# Mutating an antibody Fv against archaeal prefoldin subunit beta

Our target is archaeal prefoldin subunit beta: MTELNEEMKKELVEYQNMQQQLQLILLQKQQIQIQLNETERAEEELKKSEGKFYRFAGSVLIPKEKEVLKKELKEEKESLELRKSVIQKQEEKITERMNSVRKKFEEYGRGPGGNKSVGDEASAA

We start from this antibody Fv, with each chain numbered sequentially: VH: QVQLVQSGAEVKKPGASVKVSCKAFGYTLNRYTMHWVRQAPGQGLEWVGWIIPLIELPRYAQKFQGRVTMTRDTSISTAYMELSRLRSDDTAVYYCARARSFLSSELASWGQGTMVTVSS VL: DIQMTQSPSSVSASVGDRVTIACQASQYISNSLNWYQQRPGKAPQLLIYKASTLYSGVPSRFSGSGSGTDFTLTINSLQPEDFATYYCQQTFNSPYTFGGGTKLEIK

The predicted pose of the binder on its target:
Amino acid sequence: MTELNEEMKKELVEYQNMQQQLQLILLQKQQIQIQLNETERAEEELKKSEGKFYRFAGSVLIPKEKEVLKKELKEEKESLELRKSVIQKQEEKITERMNSVRKKFEEYGRGPGGNKSVGDEASAA
Amino acid sequence: QVQLVQSGAEVKKPGASVKVSCKAFGYTLNRYTMHWVRQAPGQGLEWVGWIIPLIELPRYAQKFQGRVTMTRDTSISTAYMELSRLRSDDTAVYYCARARSFLSSELASWGQGTMVTVSS
Amino acid sequence: DIQMTQSPSSVSASVGDRVTIACQASQYISNSLNWYQQRPGKAPQLLIYKASTLYSGVPSRFSGSGSGTDFTLTINSLQPEDFATYYCQQTFNSPYTFGGGTKLEIK
């Protein structure tokens, strides 16, 4: 029986590490999306509101002029969208690498005389 | 067709060990992660761990670390789970379950279960 | 460890009813959520994976929804064979924990 070489074993361990990294990336992306949603909601409420406006600085409310607050929200939104784009690129790269490793090992055991698995062919990955 | 056939029921004393076997039919053992899940009588499901049979690489839930060993023998298409230093709260049905696809964690095919009873 | 909380712990319903079962994760798990059916005295069977994808051979009256922390399993037009206990499981981070189960009883 032919043994796996050390390079292939390292790739499987690397795949496991990439799964953990992908989970962290997805968590970061979700946190950015929540912040984007909150900023967009604040922009909508600002457009239809009158009177005095305040903003939290930590646990303290600081008074803000409407136009200053509008500018701050716009800048925050742009920063969050840039961070989201960076995270999405990281997600794409790690996903491509993981798919490459998965496909390599899915073919490893399919040589002459290998068993076909019913589960492999029925699944959409 | 995929089938997982487990070894028969076991009765053990506290402090002993048990080794449960899971023989795979209808697929190549090395192509899928094998998981182990247990269920105490009248209770829910508890994940014990998995093994990548191709490289005999196991991962265990921390609760079982140091007491569980997962191995396989590819020449007979069989996975094993051994649990040592048994306690009465280890009384459960132990299942092997094959992942739906390579390295996935959705448990598509299950063995019939092995009852392990630990009593003084 | 990620805790999975199912509700209700049991439900009683009639054939033809629509039943929903909830599963809540203690932290974000994306869509990494599976549903299993366990009939009395039998091994569990996979129903749904990735929160909403129906496993092969599972009747279309079963559906799953949710993302993040809140998930539901819905059974439309309940049938007598659906009498079972249902478990959710997260596969986002090890250990891959299960919910406590929901026992579905048919009136």

Every structure and binding outcome here is a computational prediction, and none has been measured.

## Heavy I55V and light T91I

We begin with heavy I55, in CDR-H2, which rests against target K9 and L12. Light T91, in CDR-L3, makes no steady contact with the target.

The modelled interface improves, and we keep both mutations. Heavy V55 holds the same partners and adds target M8, while light I91 stays out of contact. The smaller valine may let the loop settle against the helix, though we cannot separate the two mutations.

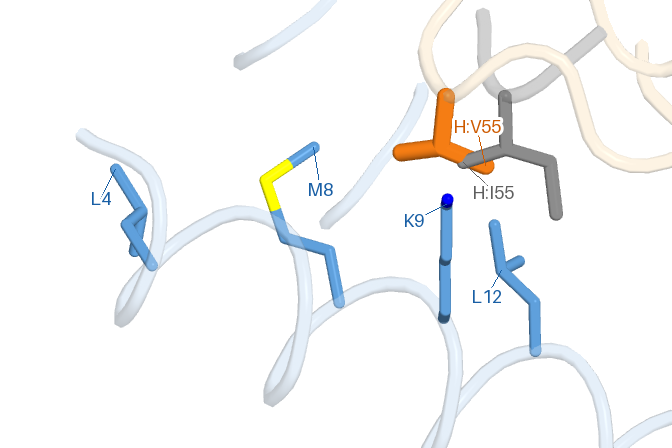
Heavy I55V near target M8, K9 and L12, with the old side chain gray, the new one orange and target residues blue. Only one of the repeated predictions is pictured each time, with dashes for its possible hydrogen bonds; a bond that most other predictions lack is treated as absent in the text.

## Heavy T28N, F102M and L103F, and light S30F

In CDR-H3, heavy F102 touches target F105 and E106, and heavy L103 touches target L12 and Y15. Heavy T28 only grazes target G109, and light S30, in CDR-L1, has no partner.

Together these mutations are predicted to boost binding, giving us a new best design so far. Heavy M102 meets target L12 and F105, and heavy F103 spans target L12, Y15, R102 and F105. Light F30 reaches target L26 and Q30, although its neighbours give up some packing, and heavy N28 sits free. The added rings plausibly bury more surface, but the credit belongs to the group.

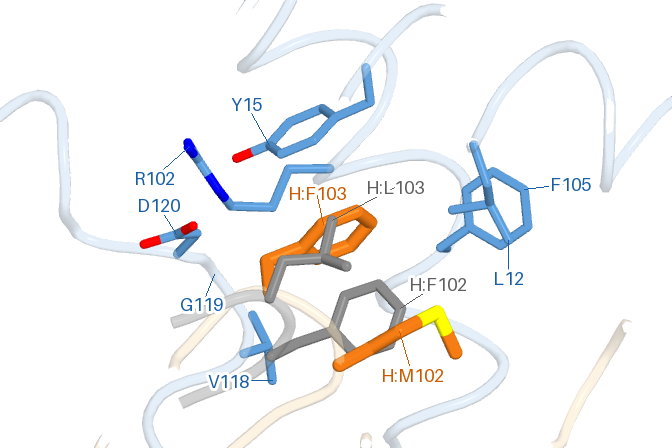
Heavy L103F and F102M with target L12, Y15, R102 and F105.

## Heavy Y32N and R98N

Next we take two residues with no steady target contact, heavy Y32 in CDR-H1 and heavy R98 in CDR-H3.

The modelled interaction gets weaker, so we discard this mutant. Neither asparagine engages the target, but the pose moves: heavy R31 hydrogen-bonds to the backbone of target G109, and light F30 loses target Q30. Perhaps the original residues help support the loops.

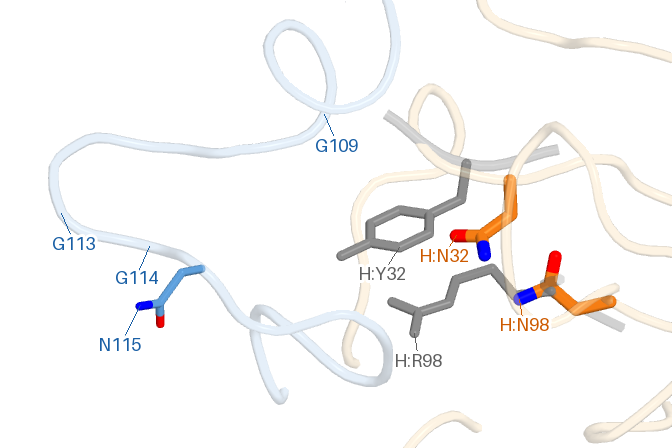
Heavy Y32N and R98N with target G109, G113, G114 and N115.

## Heavy V55M and S101G

Heavy V55 lies against target M8, K9 and L12, while heavy S101, in CDR-H3, has no lasting contact.

Here the modelled interface deteriorates sharply, and neither mutation is kept. The antibody cannot be placed reliably, so we have no new contacts to read. Methionine may be too long for this spot, or glycine may make CDR-H3 too flexible.

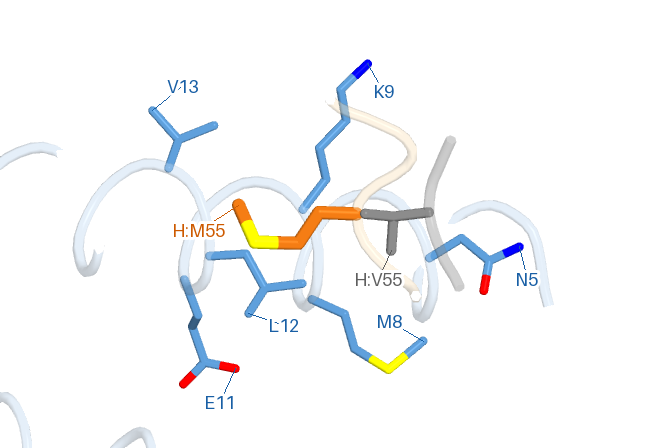
Heavy V55M, laid onto the earlier pose, beside target M8, K9 and L12.

## Heavy F103L and light N93S

The ring of heavy F103 contacts target L12, Y15, R102 and F105. Light N93, in CDR-L3, leans on target Q23.

This pair is predicted to diminish binding, and we leave it behind. Heavy L103 keeps the same partners, and light S93 hydrogen-bonds to target Q23. Heavy V55 loses target L12, but packing appears elsewhere, so the contacts offer no clear explanation. Leucine may simply fill the space less completely.

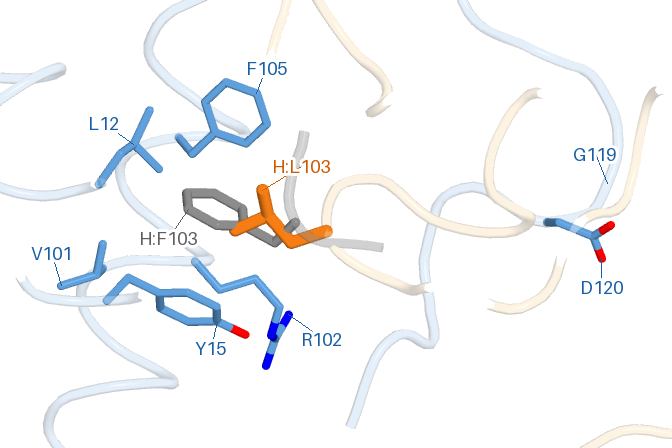
Heavy F103L among target L12, Y15, R102 and F105.

## Heavy S101G, and light N31D, N93S and Y96P

Of these four residues, only light N93 steadily touches the target, at Q23.

The modelled interaction gets much weaker, and the best design so far stands. Light S93 just brushes target Q23, and the other new residues have no partners. Heavy W50 loses target Q16, and heavy L57 loses target V13. Glycine and proline both alter backbone preferences, so distorted CDR3 loops are a reasonable guess.

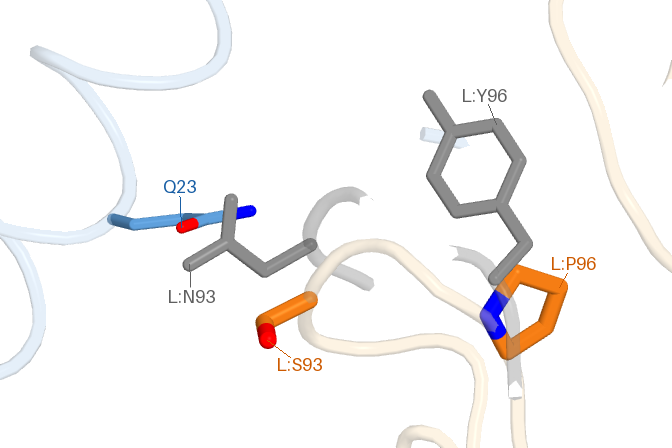
Light N93S and Y96P with target Q23.

## Heavy P58T and light N93T

Again we change light N93, the neighbour of target Q23, now alongside heavy P58, a CDR-H2 residue without a target contact.

The modelled interface improves, and this mutant becomes the best design so far. Light T93 hydrogen-bonds to target Q23, heavy T58 remains out of contact, and heavy I52 slips off target L12. Threonine's hydroxyl suits a glutamine amide, but replacing the proline could equally have helped by relaxing CDR-H2.

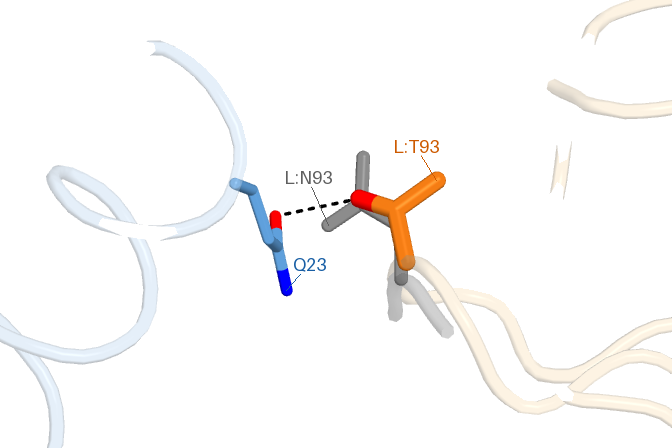
Light N93T beside target Q23.

## Heavy A108G and light T93N

Now light T93, hydrogen-bonded to target Q23, returns to asparagine. Heavy A108, in CDR-H3, has no target partner.

The modelled interaction is essentially unchanged, and we stay with the best design so far. Light N93 touches target Q23 without the hydrogen bond, and heavy G108 adds no contact. Unless the glycine compensates, that bond seems to matter little.

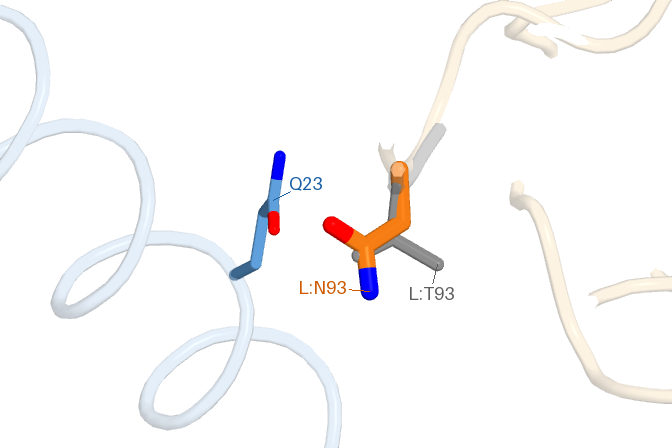
Light T93N beside target Q23.

## Heavy F103Q and light Y28D

Both of these residues are aromatic. Heavy F103 sits among target L12, Y15, R102 and F105, and light Y28, in CDR-L1, rests on target Q30.

The mutations are predicted to diminish binding greatly, and we drop them. No dependable pose emerges. A polar glutamine probably makes a poor substitute for a ring on this largely hydrophobic patch, though the aspartate may also contribute.

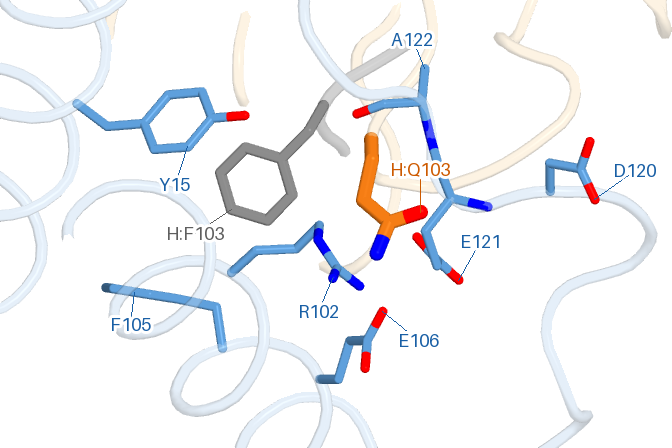
Heavy F103Q, superimposed on the earlier pose, with target Y15, R102 and F105.

## Heavy R31Y, V55E and R100W, and light F30K

Heavy R31 lies near another positive charge, target R110, and heavy R100 has no steady contact. Heavy V55 covers target M8, K9 and L12, while light F30 covers target L26, L27 and Q30.

We see the modelled interface deteriorate severely, with no trustworthy placement, so nothing carries forward. Putting charges against two hydrophobic patches likely outweighs any relief of the repulsion between the arginines.

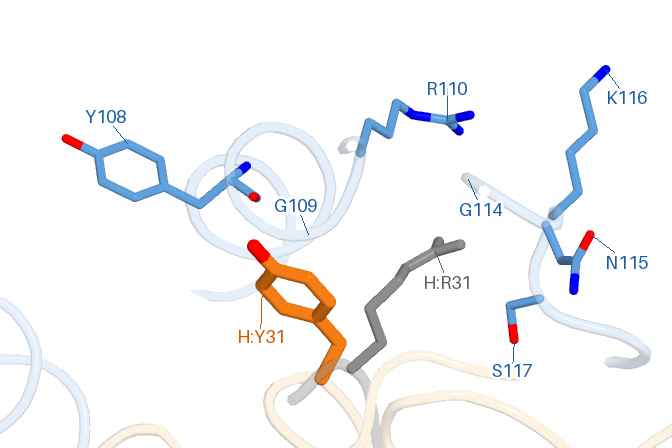
Heavy R31Y, laid onto the earlier pose, near target Y108, G109 and R110.

## Heavy F103L and light F30S

This mutant restores two starting residues. It removes the heavy F103 ring from target L12, Y15, R102 and F105, and the light F30 ring from target L26, L27 and Q30.

The modelled interaction gets weaker, so both phenylalanines stay. Heavy L103 reaches only target L12 and Y15, and light S30 loses touch altogether. Light Y28 and F92 take over some packing on the target leucines, but heavy V55 loses target M8 and heavy M102 loses target L12. The smaller side chains apparently cover the helices less well.

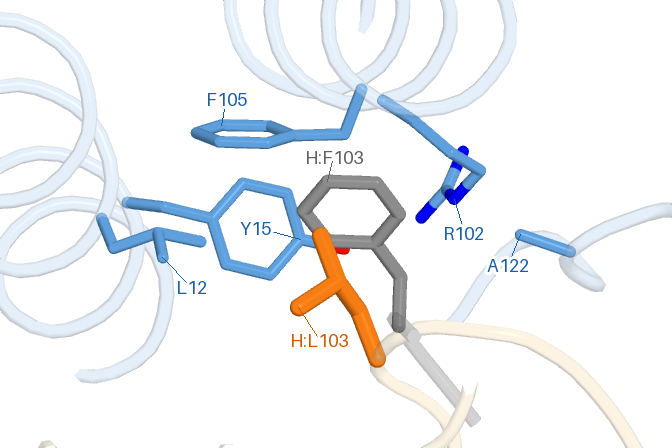
Heavy F103L with target L12, Y15, R102 and F105.

## Heavy Y32L and L57V

Heavy L57, in CDR-H2, presses against target L12 and V13, whereas heavy Y32 has no steady partner.

The result is a far weaker modelled interaction, and we set the mutant aside. Heavy V57 now meets target K9 and L12, heavy L32 stays out of contact, and heavy M102 loses target L12. Valine may be too short to reach target V13. This is also another setback involving heavy Y32, consistent with a supporting role for that ring.

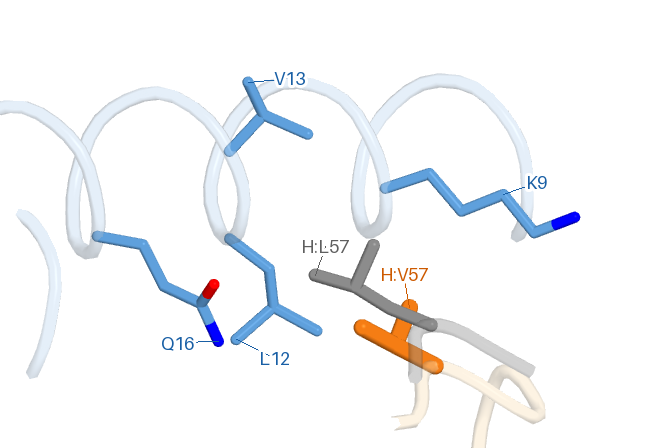
Heavy L57V with target K9, L12, V13 and Q16.

## Heavy Y27L and R31H, and light Y28N and S32F

Here we work in both CDR1 loops. Heavy R31 is close to target R110, light Y28 touches target Q30, and the other two residues lack steady contacts.

Predicted binding holds about level, and the best design so far is retained. Heavy H31 escapes the like-charge pairing and hydrogen-bonds to the backbone of target G109. Light N28 keeps target Q30 and adds a hydrogen bond, while heavy L27 and light F32 find no partners. The new bonds may merely replace bonds to water.

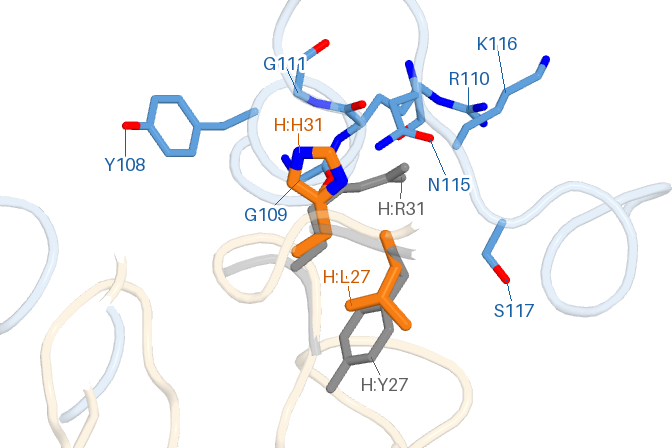
Heavy R31H and Y27L near target Y108, G109 and R110.

## Heavy F103R and light N31R

We return to heavy F103 and its partners, target L12, Y15, R102 and F105. Light N31, in CDR-L1, does not engage the target.

The modelled interface deteriorates drastically, leaving no credible pose, and we reject both mutations. Heavy R103 would bring a positive charge onto a hydrophobic patch beside target R102. That is a likely cause, although we cannot exclude light R31.

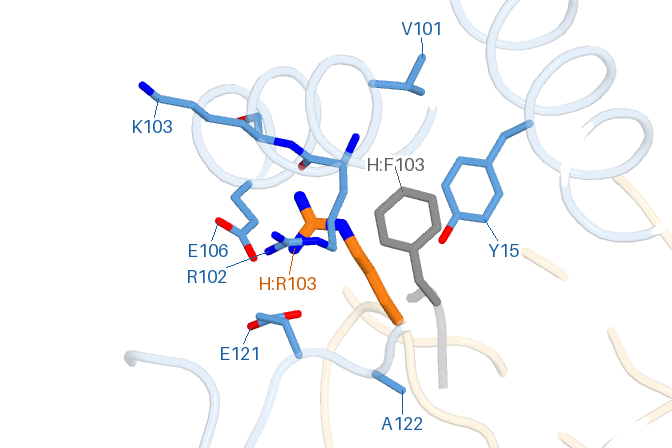
Heavy F103R, superimposed on the earlier pose, near target Y15, R102 and E106.

## The final design and what this target wants

The best design overall carries heavy T28N, I55V, P58T, F102M and L103F, with light S30F, T91I and N93T: VH: QVQLVQSGAEVKKPGASVKVSCKAFGYNLNRYTMHWVRQAPGQGLEWVGWIIPLVELTRYAQKFQGRVTMTRDTSISTAYMELSRLRSDDTAVYYCARARSMFSSELASWGQGTMVTVSS VL: DIQMTQSPSSVSASVGDRVTIACQASQYIFNSLNWYQQRPGKAPQLLIYKASTLYSGVPSRFSGSGSGTDFTLTINSLQPEDFATYYCQQIFTSPYTFGGGTKLEIK

It is predicted to bind far better than the starting antibody, with moderate confidence in the modelled interface.

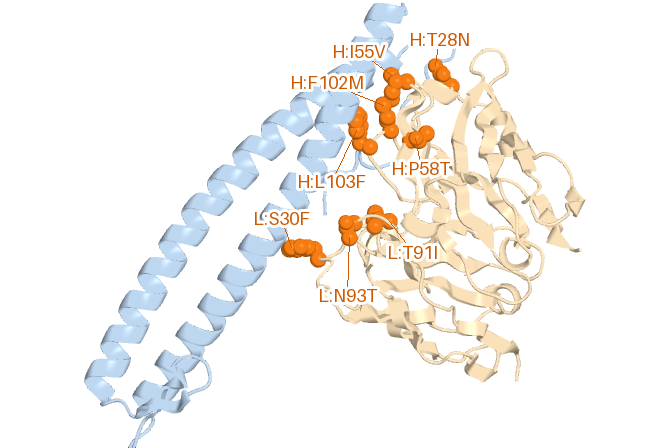
The final complex, with the target pale blue, the antibody pale orange and side chains that differ from the start as orange spheres.

So what do we take away? Mutations always come in groups here, so our reading of each position is an inference. The predictions favor hydrophobic coverage of the target's helices. Around target L12, Y15 and F105, that means phenylalanine at heavy 103, with methionine at heavy 102 and leucine at heavy 54. Along target M8 to V13, it means a compact valine at heavy 55 and the longer leucine at heavy 57, with heavy W50 nearby on target Q16.

On the light chain, they favor an aromatic residue at position 30, against target L26, L27 and Q30. Light F92 engages target Q23 and L27, and light 93 appears to accept threonine or asparagine. Extra hydrogen bonds bring no consistent gain.

The predictions argue against shrinking heavy 103 or making it polar, and against placing charges on the hydrophobic patches. They also suggest caution with glycine at heavy 101, proline at light 96 and replacements for heavy Y32, since residues that make no contact may still shape the loops that do.